# A minibinder for the strand face of a Campylobacter Arm domain

An exposed tyrosine sits on a β-strand of the target, an Arm DNA-binding domain-containing protein from Campylobacter. It shares the site with other aromatic rings, several positive side chains and polar loops. The binder is an 81-residue helical miniprotein. All structures and binding effects described here are inferred by computation, and none has been measured.

Target sequence: MASFANDLALKKFTLKNKNREWVKDDGVKFLYVLAYKTQKETTKTFYFKYQESDEKRTTKQIRLGKYPSITLAEARAKALELERLRDRGEDLQLATAK

Starting binder sequence: MEEIARYMVEKLRKVGRTYIDEEEVKLFIRFLIRKGLFDDFIRKLEEAVRAVEEGDAEGEESFMEQLAFLEDEFEEYLKAQ

Co-folded model of the target and the binder:
């Protein structure tokens, strides 16, 4: 899986013969970017991706916001807070519903 | 099947997809039918085309995000075959 270490790398990331690609942040464990093509441009949207502790080990995603309107620093801060809530056993879907 | 696949290819191009393999689209259609998702997907795809035509960036982006997740499921489905 592709990854990025900093804002410059994220800004420069482009899709190569693909319509979509997941890119992992090297800085925060559960922070990812989904890069995908739209009619006008390649959009980069931050997600917090985690697995539920259920029988199926379902992967869940929480949308954090679109780069660069949400900065990498802001996305990392949000992801760290979600990680803390998850470690305490809180319901992340409820915590982010607003 | 051929007509449905060509229709889907046409609509996917209108929402900005450029790397489209028609044979893969046929497999995707079978996946959607097997999961009971085909009618809903077609409706949403047509809504997304209208969103693009009307300049509704939010509607377009919402569909494209949903499509990306659905394509991830499709890839996992193909691995299980």
């Amino acid at each position: 899986m592709a990854s990025f270490a900093n804002d410059l790398a994220l800004k420069k990331f482009t899709l190569k013969n693909k319509n979509r690609e997941w890119v992992k942040d090297d800085g925060v464990k559960f922070l990812y970017v989904l890069a995908y093509k739209t009619q006008k441009e390649t959009t980069k949207t931050f997600y917090f991706k985690y697995q539920e502790s259920d029988e199926k080990r379902t992967t869940k995603q929480i949308r954090l916001g679109k780069y660069p309107s949400i900065t990498l620093a802001e996305a990392r801060a949000k992801a760290l807070e979600l990680e803390r809530l998850r470690d305490r056993g809180e319901d992340l879907q409820l915590a982010t519903a607003k | 099947m051929e007509e449905i696949a060509r229709y889907m290819v046409e609509k996917l191009r209108k929402v900005g997809r450029t790397y489209i393999d028609e044979e893969e689209v046929k497999l995707f259609i079978r996946f959607l039918i097997r999961k009971g998702l085909f009618d809903d997907f077609i409706r949403k795809l047509e809504e997304a085309v209208r969103a693009v035509e009307e300049g509704d960036a939010e509607g377009e982006e919402s569909f494209m995000e949903q499509l990306a997740f659905l394509e991830d499921e499709f890839e996992e489905y193909l691995k299980a075959q």

At the start, binder helix 4 lies across the target's strands, meeting that tyrosine, Tyr36, as well as Trp22, Arg20 and Arg63. The binder loop after helix 1 reaches target Asn19 and Gln39. Each variant makes replacements in the running best, initially the starting binder.

## Helix 4 and the strand face

Glu65→Asp/Glu71→Asp/Asp72→Gln is inferior by the score. In the starting helix 4, Glu65 rests on target Tyr36 and pairs with Arg63, while binder Glu71 and Asp72 form salt bridges to target Arg20. The variant cannot be placed reliably on the target. Shorter acids and a lost charge may weaken those pairings.

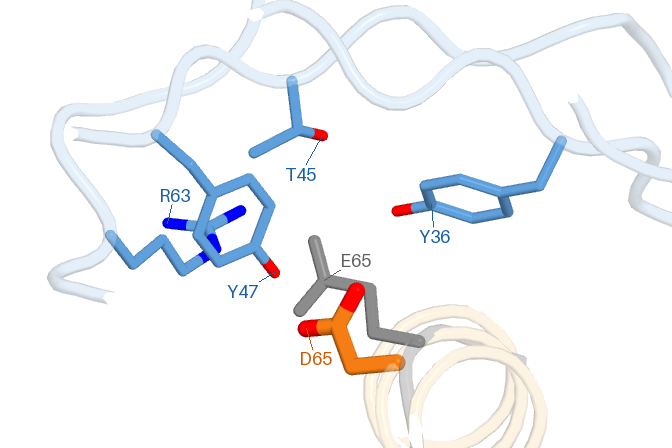
Glu65→Asp overlaid on the earlier pose, with the old side chain gray, the new one orange, and target Tyr36, Thr45, Tyr47 and Arg63 blue. Here and below, any dashes link polar atoms that lie close in one sampled model; the description keeps to bonds found in a majority of the models.

Tyr19→Arg/Glu65→Val is predicted to impair binding, and no dependable pose emerges. The binder loses the loop ring that lies against target Asn17, Lys18 and Asn19, along with the acid facing target Arg63. Either loss could be responsible.

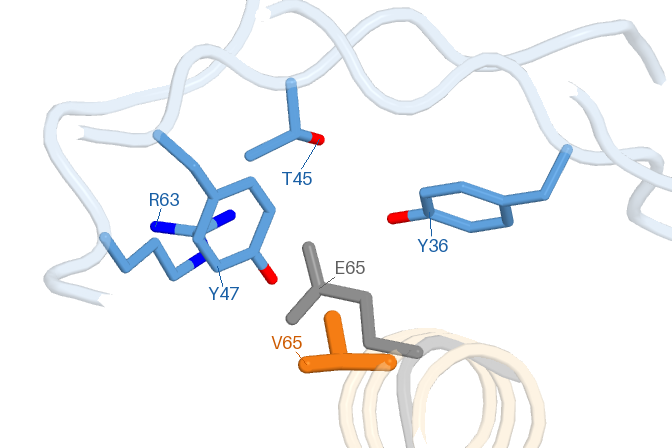
Glu65→Val on the earlier pose, beside target Tyr36, Thr45, Tyr47 and Arg63.

With Arg13→Lys/Glu65→Lys/Ala68→Ser, the design is inferior by the score and its placement uncertain. Binder Arg13 only grazes target Gln39, so helix 4 is the likelier cause. There, lysine would bring a like charge toward target Arg63, and serine a hydroxyl toward the target's nonpolar Leu34.

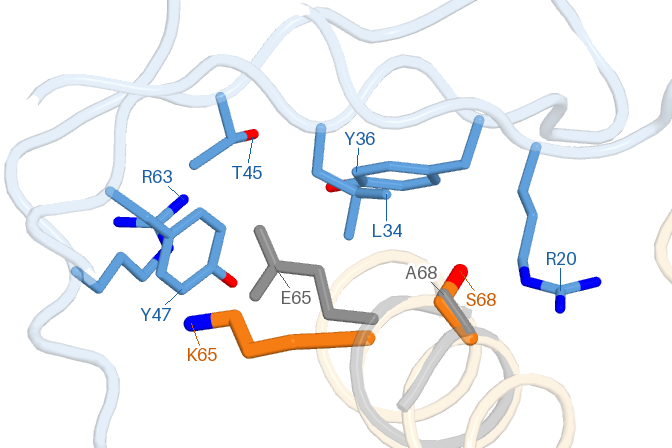
Glu65→Lys/Ala68→Ser on the earlier pose, with target Arg20, Leu34, Tyr36 and Arg63.

For Val15→Tyr/Glu60→Val, the prediction is impaired binding, with no trustworthy pose. Both original residues lie by target Thr38 and Gln39, and binder Glu60 hydrogen-bonds to the Gln39 backbone. A valine side chain cannot make that bond, and tyrosine on helix 1 may crowd the target loop.

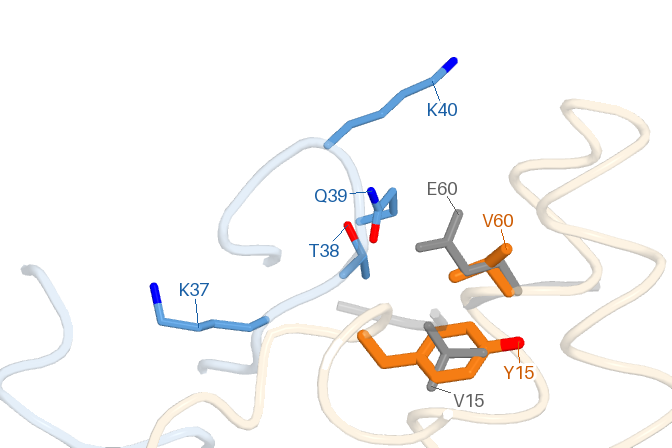
Val15→Tyr/Glu60→Val on the earlier pose, near target Lys37, Thr38, Gln39 and Lys40.

Phe69→Arg/Asp72→Gln is inferior by the score, so the starting binder remains the running best. Its Phe69 nestles against target Trp22, Tyr47 and Gln61, and its Asp72 links target Arg20 and Trp22. The variant has no clear binding position, perhaps because it gives up aromatic packing and grows more positive beside a basic surface.

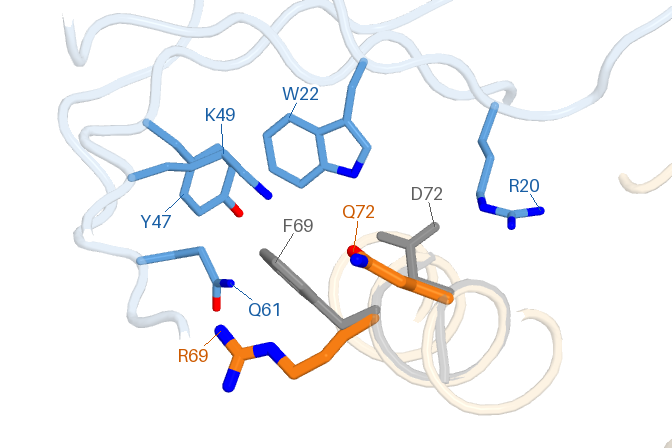
Phe69→Arg/Asp72→Gln on the earlier pose, facing target Arg20, Trp22, Tyr47 and Gln61.

## The Leu34 patch and the Gln39 loop of the target

Gln17, Ile68 and Ile75 enter through Arg17→Gln/Ala68→Ile/Glu75→Ile, which is predicted to improve binding greatly and becomes the running best. On helix 4, Ile68 keeps alanine's packing against target Arg20 and Leu34 and extends to Tyr36, plausibly filling spare space. In the binder loop, Gln17 hydrogen-bonds to the backbone of target Lys37 instead of that of Asn19. The gain comes although target Arg20 loses a salt bridge from binder position 75 and backbone hydrogen bonds involving positions 68 and 71. No single replacement can take the credit.

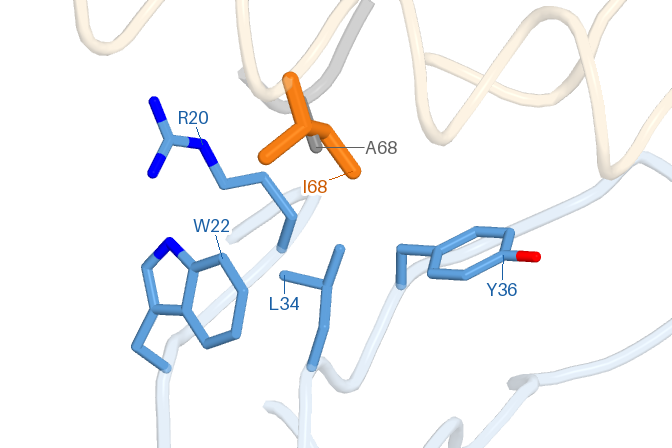
Ala68→Ile among target Arg20, Trp22, Leu34 and Tyr36.

Val15→Leu/Ser62→Leu is superior by the score, and both replacements carry forward. Binder Val15 only brushes the target, whereas Leu15 forms a backbone-to-backbone hydrogen bond with target Gln39. Binder Gly16 loses its bond to that residue, and binder Thr18 its packing against target Lys37. Leucine may act by settling the local backbone. Position 62, on helix 4, makes no lasting contact at this stage.

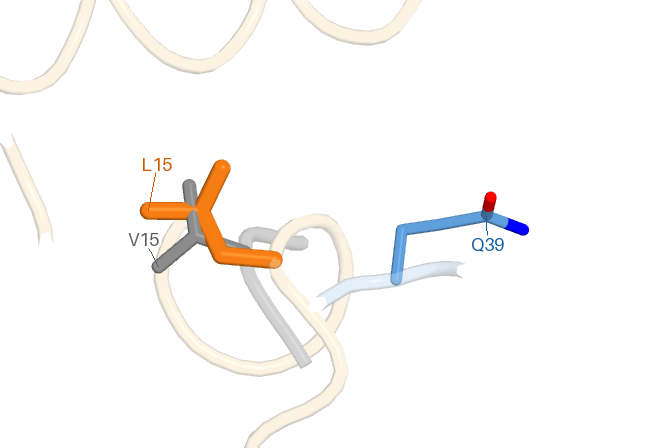
Val15→Leu next to target Gln39.

Lys14→Arg/Leu15→Phe/Glu65→Leu is predicted to impair binding severely and yields no reliable pose. In the running best, Glu65 now hydrogen-bonds to target Tyr36, Thr45 and Tyr47 while pairing with Arg63. Leucine offers none of this polar chemistry. The helix 1 replacements might also disturb the backbone bond to target Gln39.

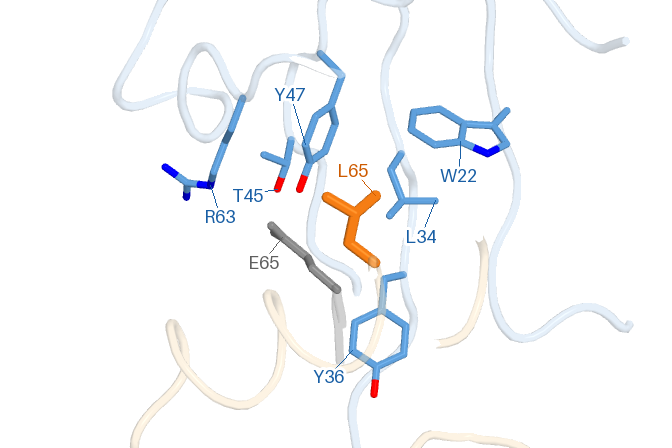
Glu65→Leu with target Tyr36, Thr45, Tyr47 and Arg63.

## Beside target Tyr36 and Thr38

Gln17→Ala/Met64→Val/Glu71→Gln is far inferior by the score. On helix 4, Val64 still touches target Tyr36, as methionine does. However, binder Ala17 loses the bond to the target's Lys37 backbone, and neutral Gln71 loses the salt bridge to target Arg20. These polar losses could explain the result, so valine's own effect is unresolved.

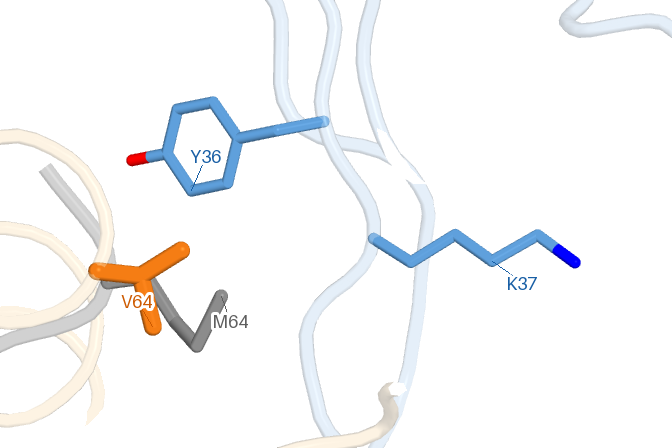
Met64→Val beside target Tyr36 and Lys37.

A large impairment of binding is predicted for Val52→Leu/Met64→Phe. Leu52, on helix 3, retains contact with target Gln39, and Phe64 reaches target Thr38 as well as Tyr36. Elsewhere, binder Asp72 loses its salt bridge to target Arg20, while binder Glu61 and Glu65 lose packing against target Lys66 and Tyr47, respectively. The added bulk may nudge helix 4 out of its fit.

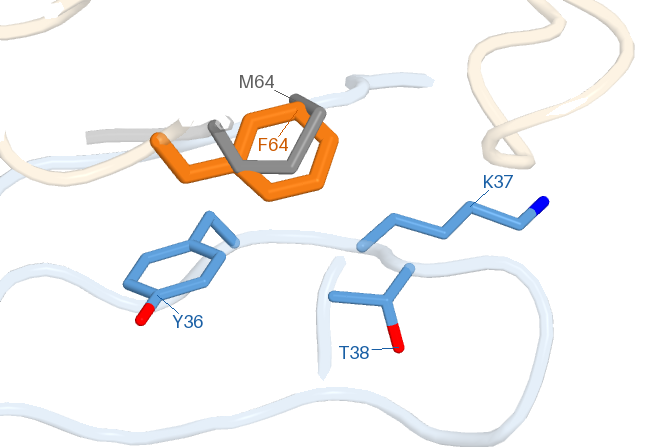
Met64→Phe beside target Tyr36, Lys37 and Thr38.

Asp40→Glu/Met64→Ile is predicted to improve binding and becomes the running best. Like phenylalanine, Ile64 spans target Tyr36 and Thr38, but here binder Glu61 also gains a hydrogen bond to target Thr43. A compact branched side chain may cover this patch without displacing its neighbors. Position 40, on helix 3, has no persistent contact before or after, though an indirect contribution remains possible.

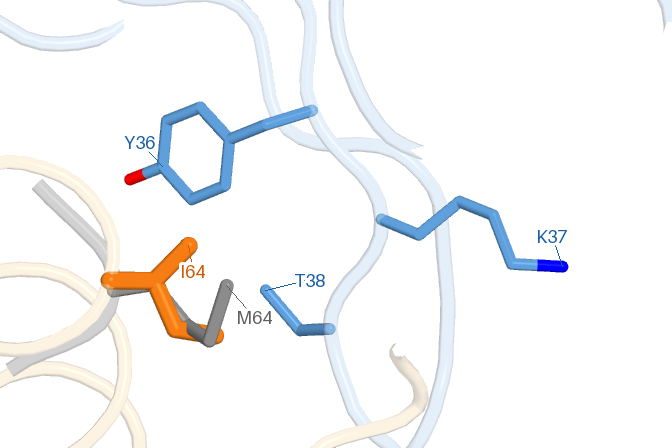
Met64→Ile beside target Tyr36, Lys37 and Thr38.

## The binder loop and the acids of helix 4

By the score, Gln17→Asp/Phe69→Trp is far inferior. Binder Asp17 trades the target's Lys37 backbone for bonds to Asn19 and Arg20, while Trp69 fails to keep phenylalanine's contacts with target Trp22, Tyr47 and Gln61. The pose shifts, and binder Leu15, Val52 and Glu60 lose their links to target Gln39. The larger ring may not fit, or the new charge may pull the loop aside.

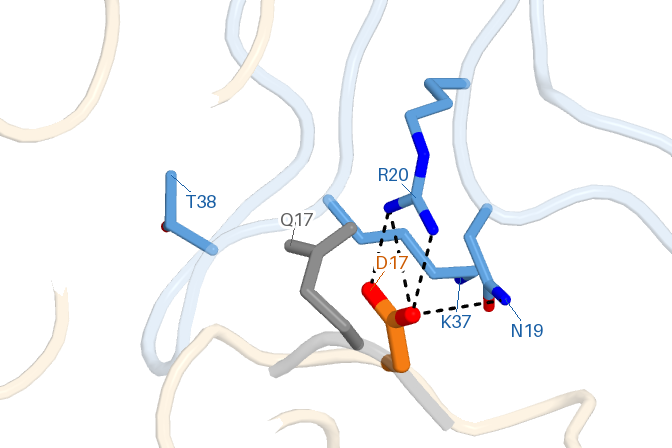
Gln17→Asp with target Asn19, Arg20, Lys37 and Thr38.

Ile20→Leu/Glu65→Leu is expected to impair binding greatly, and the complex cannot be modelled with confidence. Ile20, in the binder loop, only skims target Asn19. The likelier cause is the loss of Glu65's bonds to the target's hydroxyl groups and Arg63, although a change in loop shape cannot be excluded.

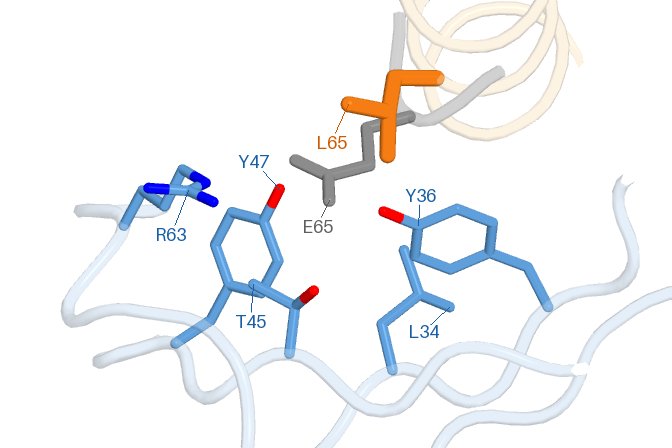
Glu65→Leu among target Leu34, Tyr36, Thr45, Tyr47 and Arg63.

Lys14→Leu/Glu71→Asp comes out inferior by the score. Binder position 14 stays at the fringe of target Gln39, and the shorter Asp71 still pairs with target Arg20. New contacts form around that arginine, but binder Glu61 loses its bond to target Thr43, and binder Glu65 and Ile68 lose packing against target Tyr47 and Tyr36, respectively. Keeping the bridge with a shorter acid may tug helix 4 away from other partners.

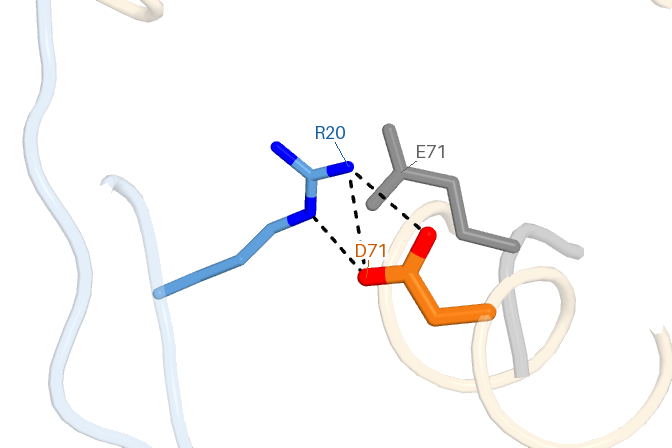
Glu71→Asp facing target Arg20.

Thr18→Asp/Tyr19→Asn/Glu61→Leu is predicted to impair binding sharply. Binder Asp18 gains a salt bridge to target Lys37, but asparagine at binder position 19 loses tyrosine's packing along target Asn17, Lys18 and Asn19, together with its backbone hydrogen bond. On helix 4, Leu61 preserves glutamate's packing but cannot bond to target Thr43 or pair with Lys66. These losses appear to outweigh the new bridge.

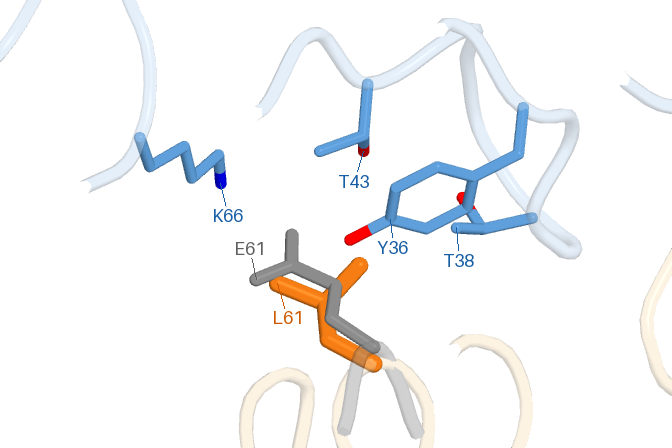
Glu61→Leu with target Tyr36, Thr38, Thr43 and Lys66.

Tyr19→Asn/Glu61→Leu/Glu65→Tyr is far inferior by the score and has no credible pose. It removes the binder's loop ring and the acids that meet target Lys66 and Arg63. Tyrosine at position 65 can hydrogen-bond, but its bulk and lack of charge probably make it a poor substitute.

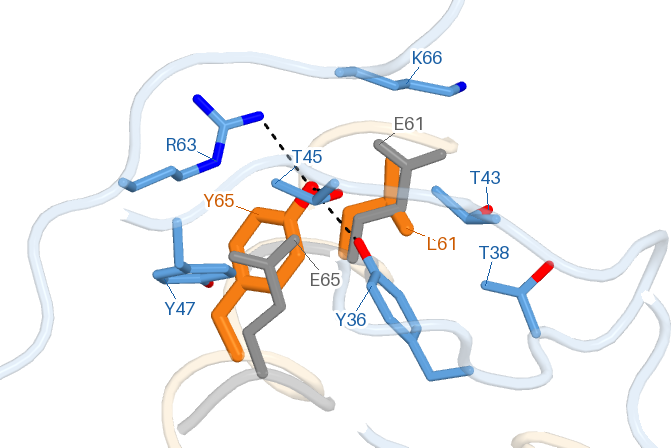
Glu61→Leu/Glu65→Tyr with target Tyr36, Thr43, Thr45, Tyr47, Arg63 and Lys66.

## The whole interface

The overall best design carries Val15→Leu/Arg17→Gln/Asp40→Glu/Ser62→Leu/Met64→Ile/Ala68→Ile/Glu75→Ile. It is far superior to the start by the score, and its interface is confidently predicted. In this model, binder Leu62 also rests against target Arg63.

Final binder sequence: MEEIARYMVEKLRKLGQTYIDEEEVKLFIRFLIRKGLFDEFIRKLEEAVRAVEEGDAEGEELFIEQLIFLEDEFIEYLKAQ

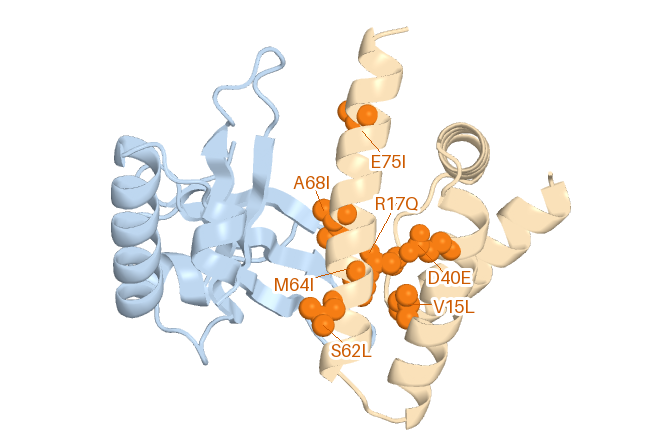
The final complex, with the target pale blue, the binder pale orange and side chains that differ from the start as orange spheres.

The predictions favor a helix that combines well-fitted nonpolar side chains with acids facing the target's positive charges. Binder Ile64 and Ile68 both meet target Tyr36, and binder Phe69 covers target Trp22 and Tyr47. Binder Glu61 pairs with target Lys66, and binder Glu71 and Asp72 with target Arg20. Glutamate at position 65 has the most consistent support: every variant replacing it lacks a reliable pose, although none changes it alone.

At the edge of the site, the predictions favor binder Leu15, Gln17, Thr18 and Glu60 for hydrogen bonds to target Asn19, Lys37 and Gln39, with binder Tyr19 lying along the target's Asn17 to Asn19 loop. Allowing for the fact that replacements always come in groups, they argue against removing or shortening the acids at binder positions 65 and 71, neutralizing those at 60, 61 and 72, losing the ring at 19, or introducing larger aromatic side chains at 15, 64 and 69.